Substitutions in a nanobody against a Natrinema protein

The target is a halobacterial output domain-containing protein from Natrinema.

Target sequence: MTRHDGTSTANSPGDGSDSEPYTARYDWDGTDLPSSSIVRTVAAVTGMEPADMRPLYDVVDAEAVDRLFTRTRGRARPERLSFRFEDCDVTVHGDGRVVVAV

Starting nanobody, numbered sequentially rather than by an antibody scheme: EVQLVESGGGVVQPGRSLRLSCAASGFSVSYHVLHWVRQAPGKGLEWIGNIEVDGTTNYNPSLKSLVTISRDDSTNTLYLQMNSLRAEDTAIYYCAREKFSRGRRFGPGYWGKGTLVTVSS

Folding the sequences together gives this model.
């Protein structure tokens, strides 16, 4: 049996009682933007292509989120920001993590 | 429709290197978790490694020093670089896309048909 996702509790063939968050790691000091990183991560978790998803702007101000995490200009970066998107709970962390739970 | 087509297999001499390709269609490689898996003659499936959506690669510890996974978003292609090949690396090599359902990871769920690598002196 191949186990490749590295998640700790997803052993059951289960029908949703043991959902687990997916975490992707990005570099807000590099070229990554929170807005595109959110879409990328949610697309993977939902199995959707971005063209089939709601616009991220329907639920958050994507440009403001990008500025908060990538263009800090000496101010402290937020530790986390959470919201719902595509029936997922999305958390963006200041340390670069995007965590998506259903 | 989701399709994965492996290529680059063939007969190679021990000690040589080989790069396998996996051309994806019906989805973008940059938005999905992708795996390489192999099956040697008469043996079970052996996970080689994966690449996560953020580009992080994870490898089977027994193969880590011998393989490198990468992807090219512009050509929608996944790669497996294998080095210092030995007879024991003879196998059918598959690429696969991870299946998520209701937030749960189910591992490789959409498979290519494989490409045969034979390492023979």
């Amino acid at each position: 049996m191949t186990r490749h996702d590295g998640t700790s509790t997803a052993n059951s063939p289960g029908d949703g009682s043991d959902s687990e968050p997916y975490t992707a790691r990005y570099d807000w000091d590099g070229t990554d933007l929170p807005s595109s990183s959110i879409v990328r991560t949610v697309a993977a978790v939902t199995g959707m292509e971005p063209a089939d998803m709601r616009p991220l702007y329907d639920v958050v101000d994507a440009e403001a989120v990008d500025r908060l995490f990538t263009r800090t200009r000496g101010r402290a970066r937020p530790e986390r920001l959470s919201f719902r998107f595509e029936d997922c709970d999305v958390t963006v962390h200041g340390d670069g993590r995007v965590v998506v739970a259903v | 429709e989701v399709q994965l087509v492996e290529s680059g297999g063939g007969v190679v001499q021990p000690g040589r290197s080989l790069r396998l390709s996996c051309a994806a269609s019906g989805f973008s490689v940059s938005y999905h978790v992708l795996h390489w898996v192999r099956q040697a003659p008469g043996k079970g499936l052996e996970w080689i490694g994966n690449i996560e959506v953020d580009g992080t690669t994870n490898y089977n510890p027994s193969l880590k020093s011998l393989v490198t996974i990468s992807r090219d978003d512009s050509t929608n292609t996944l790669y497996l670089q294998m080095n210092s090949l030995r007879a024991e690396d003879t196998a059918i090599y598959y690429c696969a896309r991870e299946k998520f359902s209701r937030g749960r990871r189910f591992g490789p769920g959409y498979w290519g048909k494989g490409t045969l690598v034979t390492v023979s002196s």

All structures and effects on binding here are a computational model's best guesses, not measurements.

Round 1. S28N+E98N changes binder Ser28 in CDR1, which hydrogen-bonds to target Glu49 through both backbone and side chain, and Glu98 in CDR3, which has no stable target contact. The pair likely makes the nanobody a looser binder than the starting design, which remains the running best. The variant cannot be placed reliably on the target. Asparagine may fit Glu49 less well than serine does, but either substitution could be responsible.

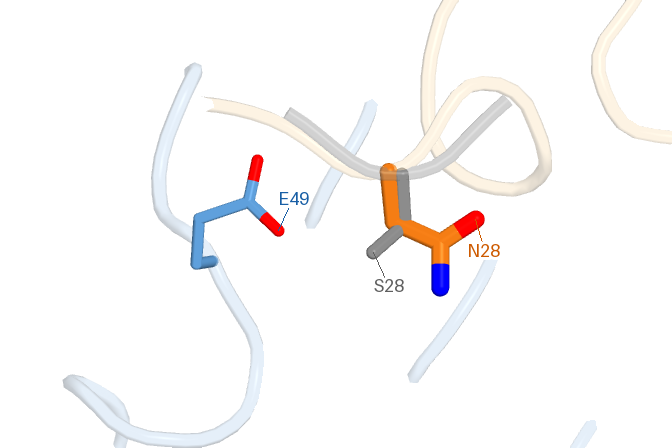
S28N beside target Glu49, with the old side chain in gray, the new one in orange and the target in blue. Each close-up shows one of several predicted models, with close polar atoms joined by dashes; only those that persist from model to model count as bonds in the text.

Round 2. H32Y replaces a CDR1 histidine that rests against target Gly47 and hydrogen-bonds to Glu49. If the binder takes on H32Y, its engagement with the target will likely be severely impaired. No dependable binding arrangement emerges. Tyrosine is longer and carries its polar group elsewhere, so it probably cannot reproduce histidine's fit against this loop.

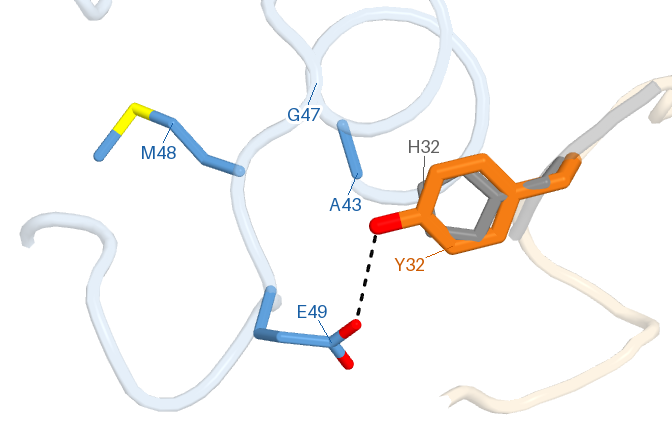
H32Y with target Ala43, Gly47, Met48 and Glu49.

Round 3. S30G+R104Q alters binder Ser30, whose backbone hydrogen-bonds to target Arg40, and Arg104 in CDR3, which hydrogen-bonds to the backbone of target Gly14. In the prediction, this mutant looks like a large improvement, and it becomes the running best. The binder repositions, with Gly30 keeping the backbone bond and Gln104 only grazing target Asp18 and Ser19. Glycine's flexibility or release from Gly14 may allow better seating, but the two effects cannot be separated.

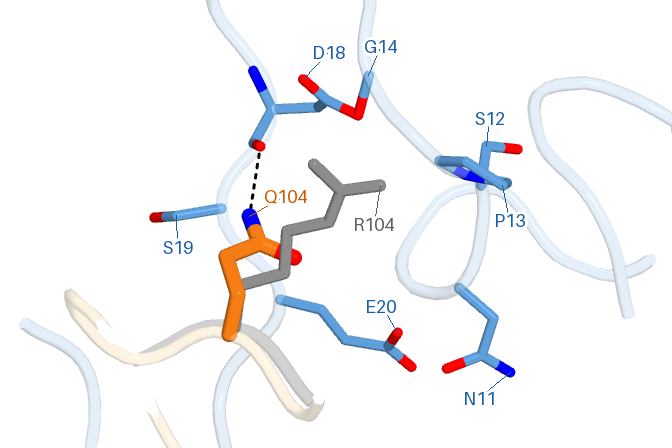
R104Q near target Gly14, Asp18 and Ser19.

Round 4. G30Q puts a long polar side chain on the CDR1 glycine whose backbone bonds to target Arg40. The variant is predicted to lose affinity, so Gly30 stays. Gln30 merely brushes Arg40 and the hydrogen bond disappears, although binder Gln104 now rests against target Ser19. Position 30 seems to work through its backbone, which a small residue may place more easily.

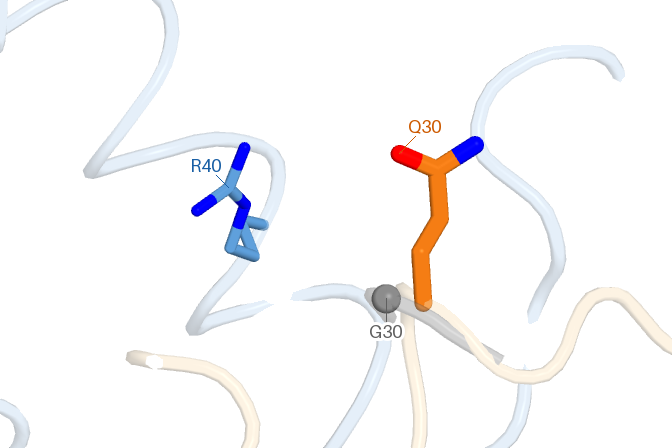
G30Q beside target Arg40.

Round 5. Y31L+V53Y changes two packing residues. Binder Tyr31 lies against target Arg40, Ala43 and Pro50 and shares a backbone-to-backbone hydrogen bond with Ala44, while Val53 in CDR2 touches target Tyr22 and Arg40. Predicted binding deteriorates sharply versus the running best, and the model finds no convincing complex. Leucine may cover the helical surface too poorly, tyrosine may crowd the space that valine fills, or both.

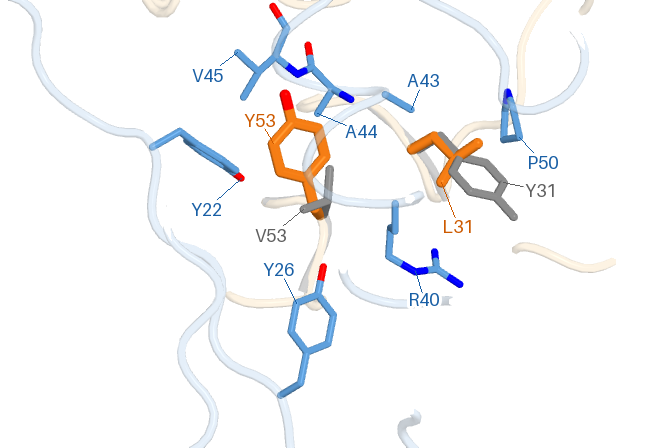
Y31L+V53Y laid onto the earlier design's pose, with target Tyr22, Arg40, Ala43, Ala44 and Pro50.

Round 6. F106L trims a CDR3 phenylalanine that makes no lasting contact with the target. It likely leaves the binder neither tighter nor looser than the running best, and it is not carried forward. The binder shifts, but Leu106 finds no steady partner either, suggesting that the ring is dispensable in this setting.

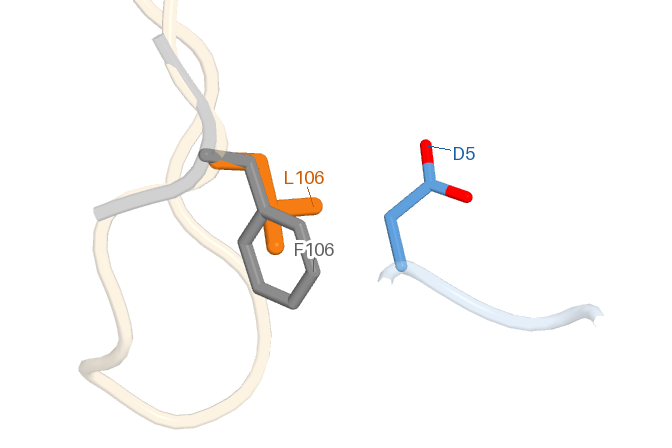
F106L near target Asp5, with the old binder laid onto the new pose.

Round 7. E52I replaces the CDR2 glutamate that hydrogen-bonds to target Tyr22, a strand residue. With this substitution, the binder's engagement will likely be greatly impaired. Its placement becomes uncertain. Isoleucine's branched hydrocarbon side chain cannot accept a hydrogen bond, so a plausible cause is that Tyr22 loses its polar partner.

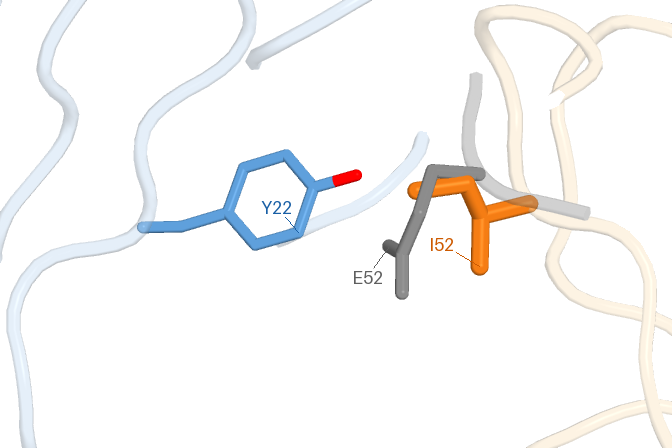
E52I beside target Tyr22.

Round 8. F100L changes the CDR3 phenylalanine that nestles against target Tyr22, Ala44 and Val45. Honestly, the modelled mutant looks like a big step backward. There is no trustworthy pose to inspect. Leucine is still hydrophobic, which suggests that this patch between strand and helix also needs the reach and flat face of a ring.

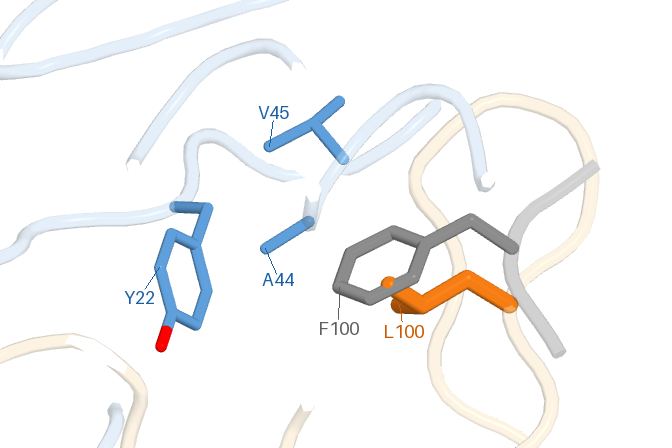
F100L with target Tyr22, Ala44 and Val45.

Round 9. R102G removes the side chain of a CDR3 arginine that only skims the target's last residue, Val102. The variant is expected to gain affinity and becomes the running best. Gly102 still just skims that valine, but the binder resettles, and its Gln104 now lies against target Ser19 and hydrogen-bonds to that residue's backbone. Glycine may let CDR3 adopt a more favorable shape while shedding a bulky, little-used charge.

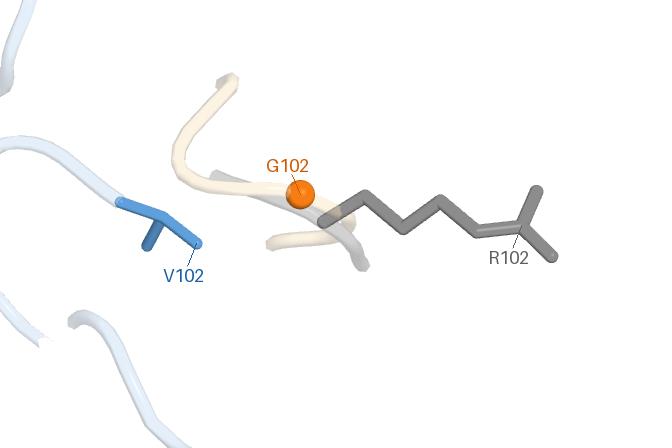
R102G beside target Val102.

Round 10. D54N+Q104R alters Asp54 in CDR2, which lies along target Ala24, Arg25 and Tyr26 and hydrogen-bonds to the Arg25 backbone, and binder Gln104, the partner of target Ser19. Computed binding deteriorates versus the running best. In a shifted pose, Asn54 keeps the hydrogen bond and the Tyr26 contact but no longer packs against Ala24 or Arg25, while Arg104 only grazes target Asp18 and Ser19. Both sites lose contacts, so either could account for the decline.

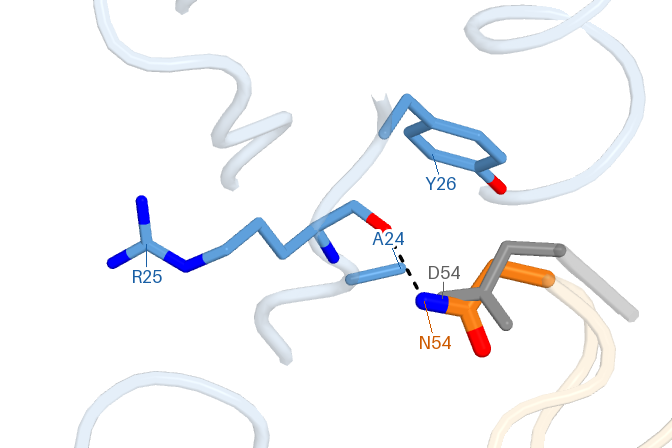
D54N with target Ala24, Arg25 and Tyr26.

Round 11. F106L is tried again, now in a binder carrying Gly102, where Phe106 still has no stable target contact. It likely makes a tighter binder and joins the running best. The pose moves, Leu106 gains no steady contact, and binder Gln104 loses its hydrogen bond to target Ser19, so the contacts do not explain the gain. The contrast with round 6 suggests that the effect depends on Gly102, perhaps through the shape of CDR3.

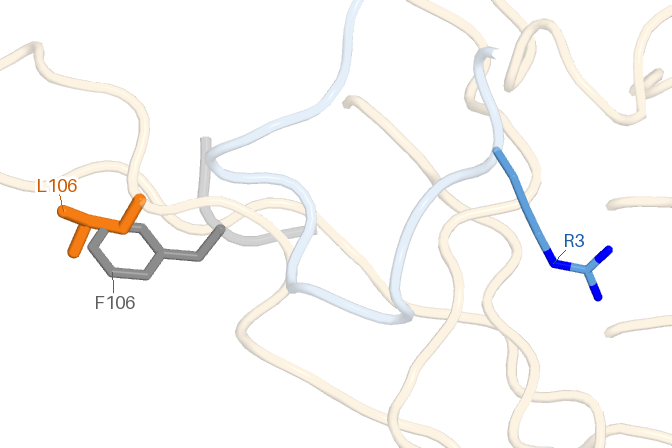
F106L near target Arg3.

Round 12. N58S+F100M changes Asn58 in CDR2, which has no regular target partner, and binder Phe100, which sits against target Tyr22, Ala44 and Val45. If the binder takes on both, its engagement will likely be badly impaired. Met100 retains Ala44 and Val45 but loses Tyr22. As the binder moves, its Val53 reaches target Ala44 and its Asp73 forms a salt bridge with target Arg40, evidently without compensating. Loss of the ring would fit round 8, though N58S may contribute.

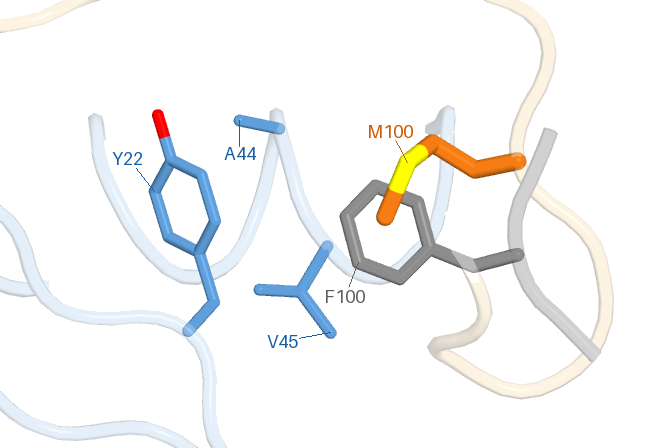
F100M with target Tyr22, Ala44 and Val45.

Round 13. F100E puts an acid in place of the binder ring that spans target Tyr22, Ala44 and Val45. In the model, this mutant looks like a major step backward. No reliable complex forms. Burying a carboxylate against a largely nonpolar patch probably adds a desolvation cost to the loss of aromatic packing.

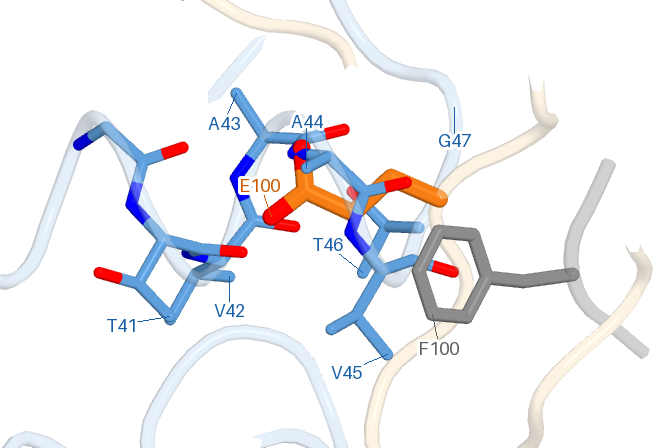
F100E laid onto the earlier design's pose, with target residues Arg40 through Gly47.

Round 14. H32Y+G103A replaces binder His32, which contacts target Gly47 and Glu49, and Gly103 in CDR3, which lightly touches target Tyr22, Val45 and Val102. The variant is predicted to lose a great deal of affinity, and its position on the target is unresolved. H32Y alone has a similar effect in round 2, so this result says little about Ala103.

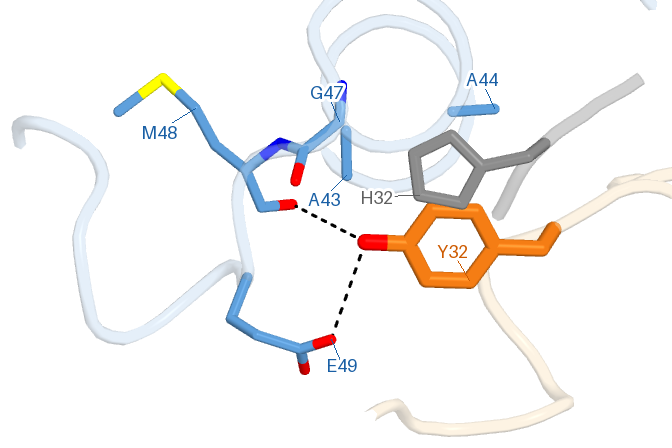
H32Y with target Ala43, Ala44, Gly47, Met48 and Glu49.

Round 15. N50S shortens a CDR2 asparagine that has no persistent contact with the target. Predicted binding deteriorates versus the running best. Ser50 has no such contact either, leaving no direct explanation. Binder Asn50 may help support neighboring residues that do meet the target.

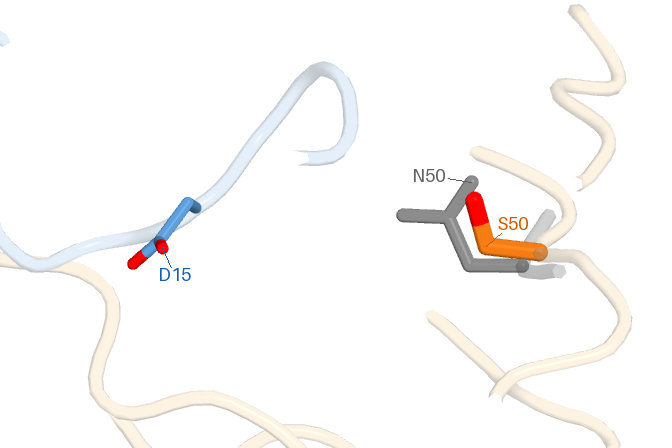
N50S near target Asp15.

Round 16. D54N+G103A changes binder Asp54, which lies along target Ala24 to Tyr26, and binder Gly103, which brushes target Tyr22, Val45 and Val102. The pair likely makes a much looser binder than the running best. Asn54 again keeps only the Arg25 backbone bond and Tyr26 packing, and Ala103 presses against target Pro21. The binder shifts, and its Val33 and Val53 both lose their packing with target Tyr22. The added methyl group may push the binder out of place, but neither substitution is tested alone.

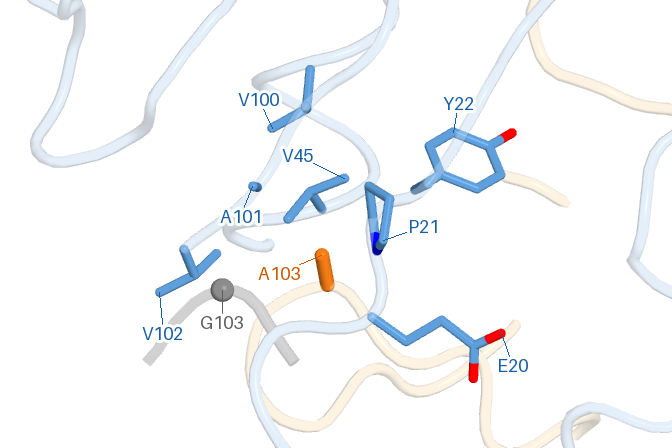
G103A with target Glu20, Pro21, Tyr22, Val45 and Val102.

Round 17. Y31D exchanges the CDR1 tyrosine covering target Arg40, Ala43 and Pro50 for a short acid. If the binder takes on Y31D, its engagement will likely be strongly impaired. The model cannot settle on a pose. Aspartate might seem a natural partner for Arg40, but any attraction apparently fails to replace the broad contact of the ring.

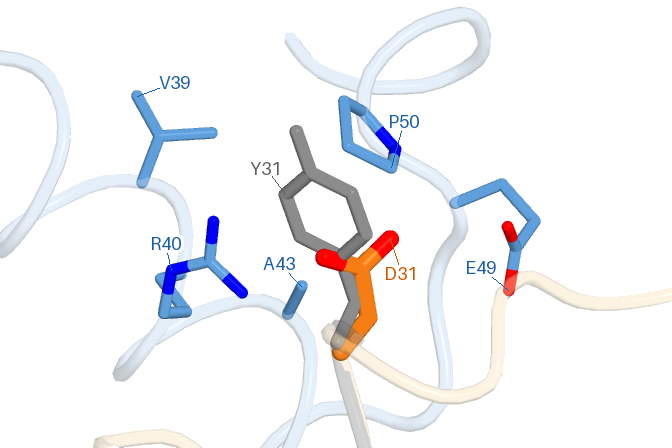
Y31D laid onto the earlier design's pose, with target Val39, Arg40, Ala43, Glu49 and Pro50.

Round 18. Y31I+F100Q replaces two binder aromatics, Tyr31 over target Arg40, Ala43 and Pro50, and Phe100 over target Tyr22, Ala44 and Val45. As modelled, the mutant looks like a large step backward, with no credible placement on the target. Isoleucine is compact and branched and glutamine is polar, so probably neither can stand in for a ring, though their shares of the loss are unknown.

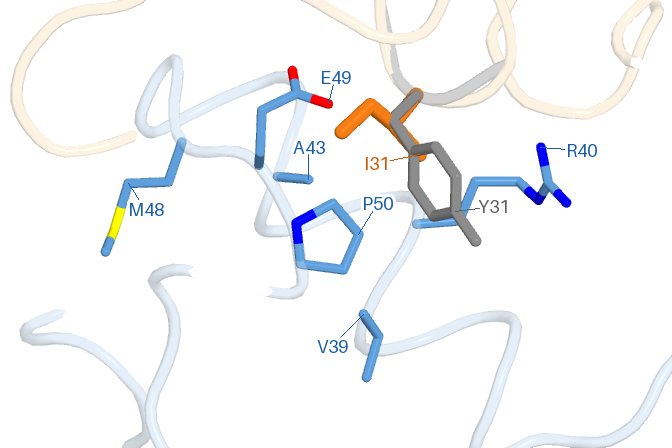
Y31I laid onto the earlier design's pose, with target Arg40, Ala43, Met48 and Pro50.

Round 19. N58Y places a large aromatic at a CDR2 position where asparagine makes no steady target contact. The variant is expected to lose affinity and is set aside. Tyr58 leans against target Asp5, and the pose changes. Reaching this residue near the target's N-terminus may disturb a better fit elsewhere, a reminder that an added contact need not help.

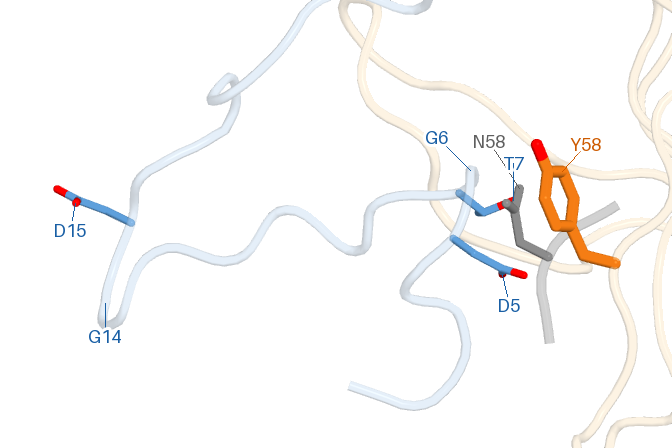
N58Y with target Asp5, Gly6, Thr7, Gly14 and Asp15.

The best design overall comes from round 11 and carries S30G+R102G+R104Q+F106L. It is predicted to bind far better than the starting nanobody, and its interface is modelled with confidence.

Final sequence: EVQLVESGGGVVQPGRSLRLSCAASGFSVGYHVLHWVRQAPGKGLEWIGNIEVDGTTNYNPSLKSLVTISRDDSTNTLYLQMNSLRAEDTAIYYCAREKFSGGQRLGPGYWGKGTLVTVSS

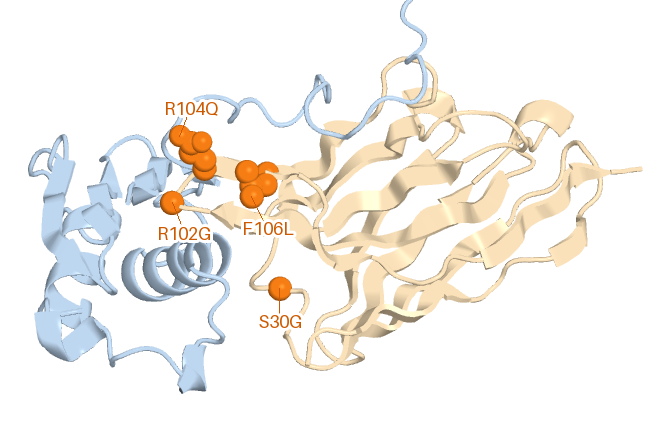
The whole final complex, with the target in pale blue, the binder in pale orange and the side chains that differ from the start as orange spheres.

The predictions favor a binder that covers the target's helical face around Arg40 to Val45 and surrounds the nearby Tyr22. Two binder aromatics appear central: Tyr31 against target Arg40, Ala43 and Pro50, and Phe100 against target Tyr22, Ala44 and Val45. Every variant that gives either position an aliphatic, polar or acidic side chain fares far worse. Binder Val33, Val53 and Arg105 complete the packing around target Tyr22.

Around this core, the predictions favor polar side chains of matching length and hydrogen-bonding ability: binder Ser28 and His32 for target Glu49, binder Glu52 for target Tyr22, and binder Asp54 for the backbone of target Arg25. The evidence is firmest for His32 and Glu52, each of which is substituted alone.

The predicted gains come from smaller side chains at binder positions that do little direct packing: glycine at 102, leucine at 106 once Gly102 is present, and Gly30 together with Gln104. The same predictions argue against removing either central ring, adding bulk at binder positions 30, 32 or 58, making position 52 hydrophobic, or assuming that a residue such as binder Asn50 is free to change because it has no steady contact with the target.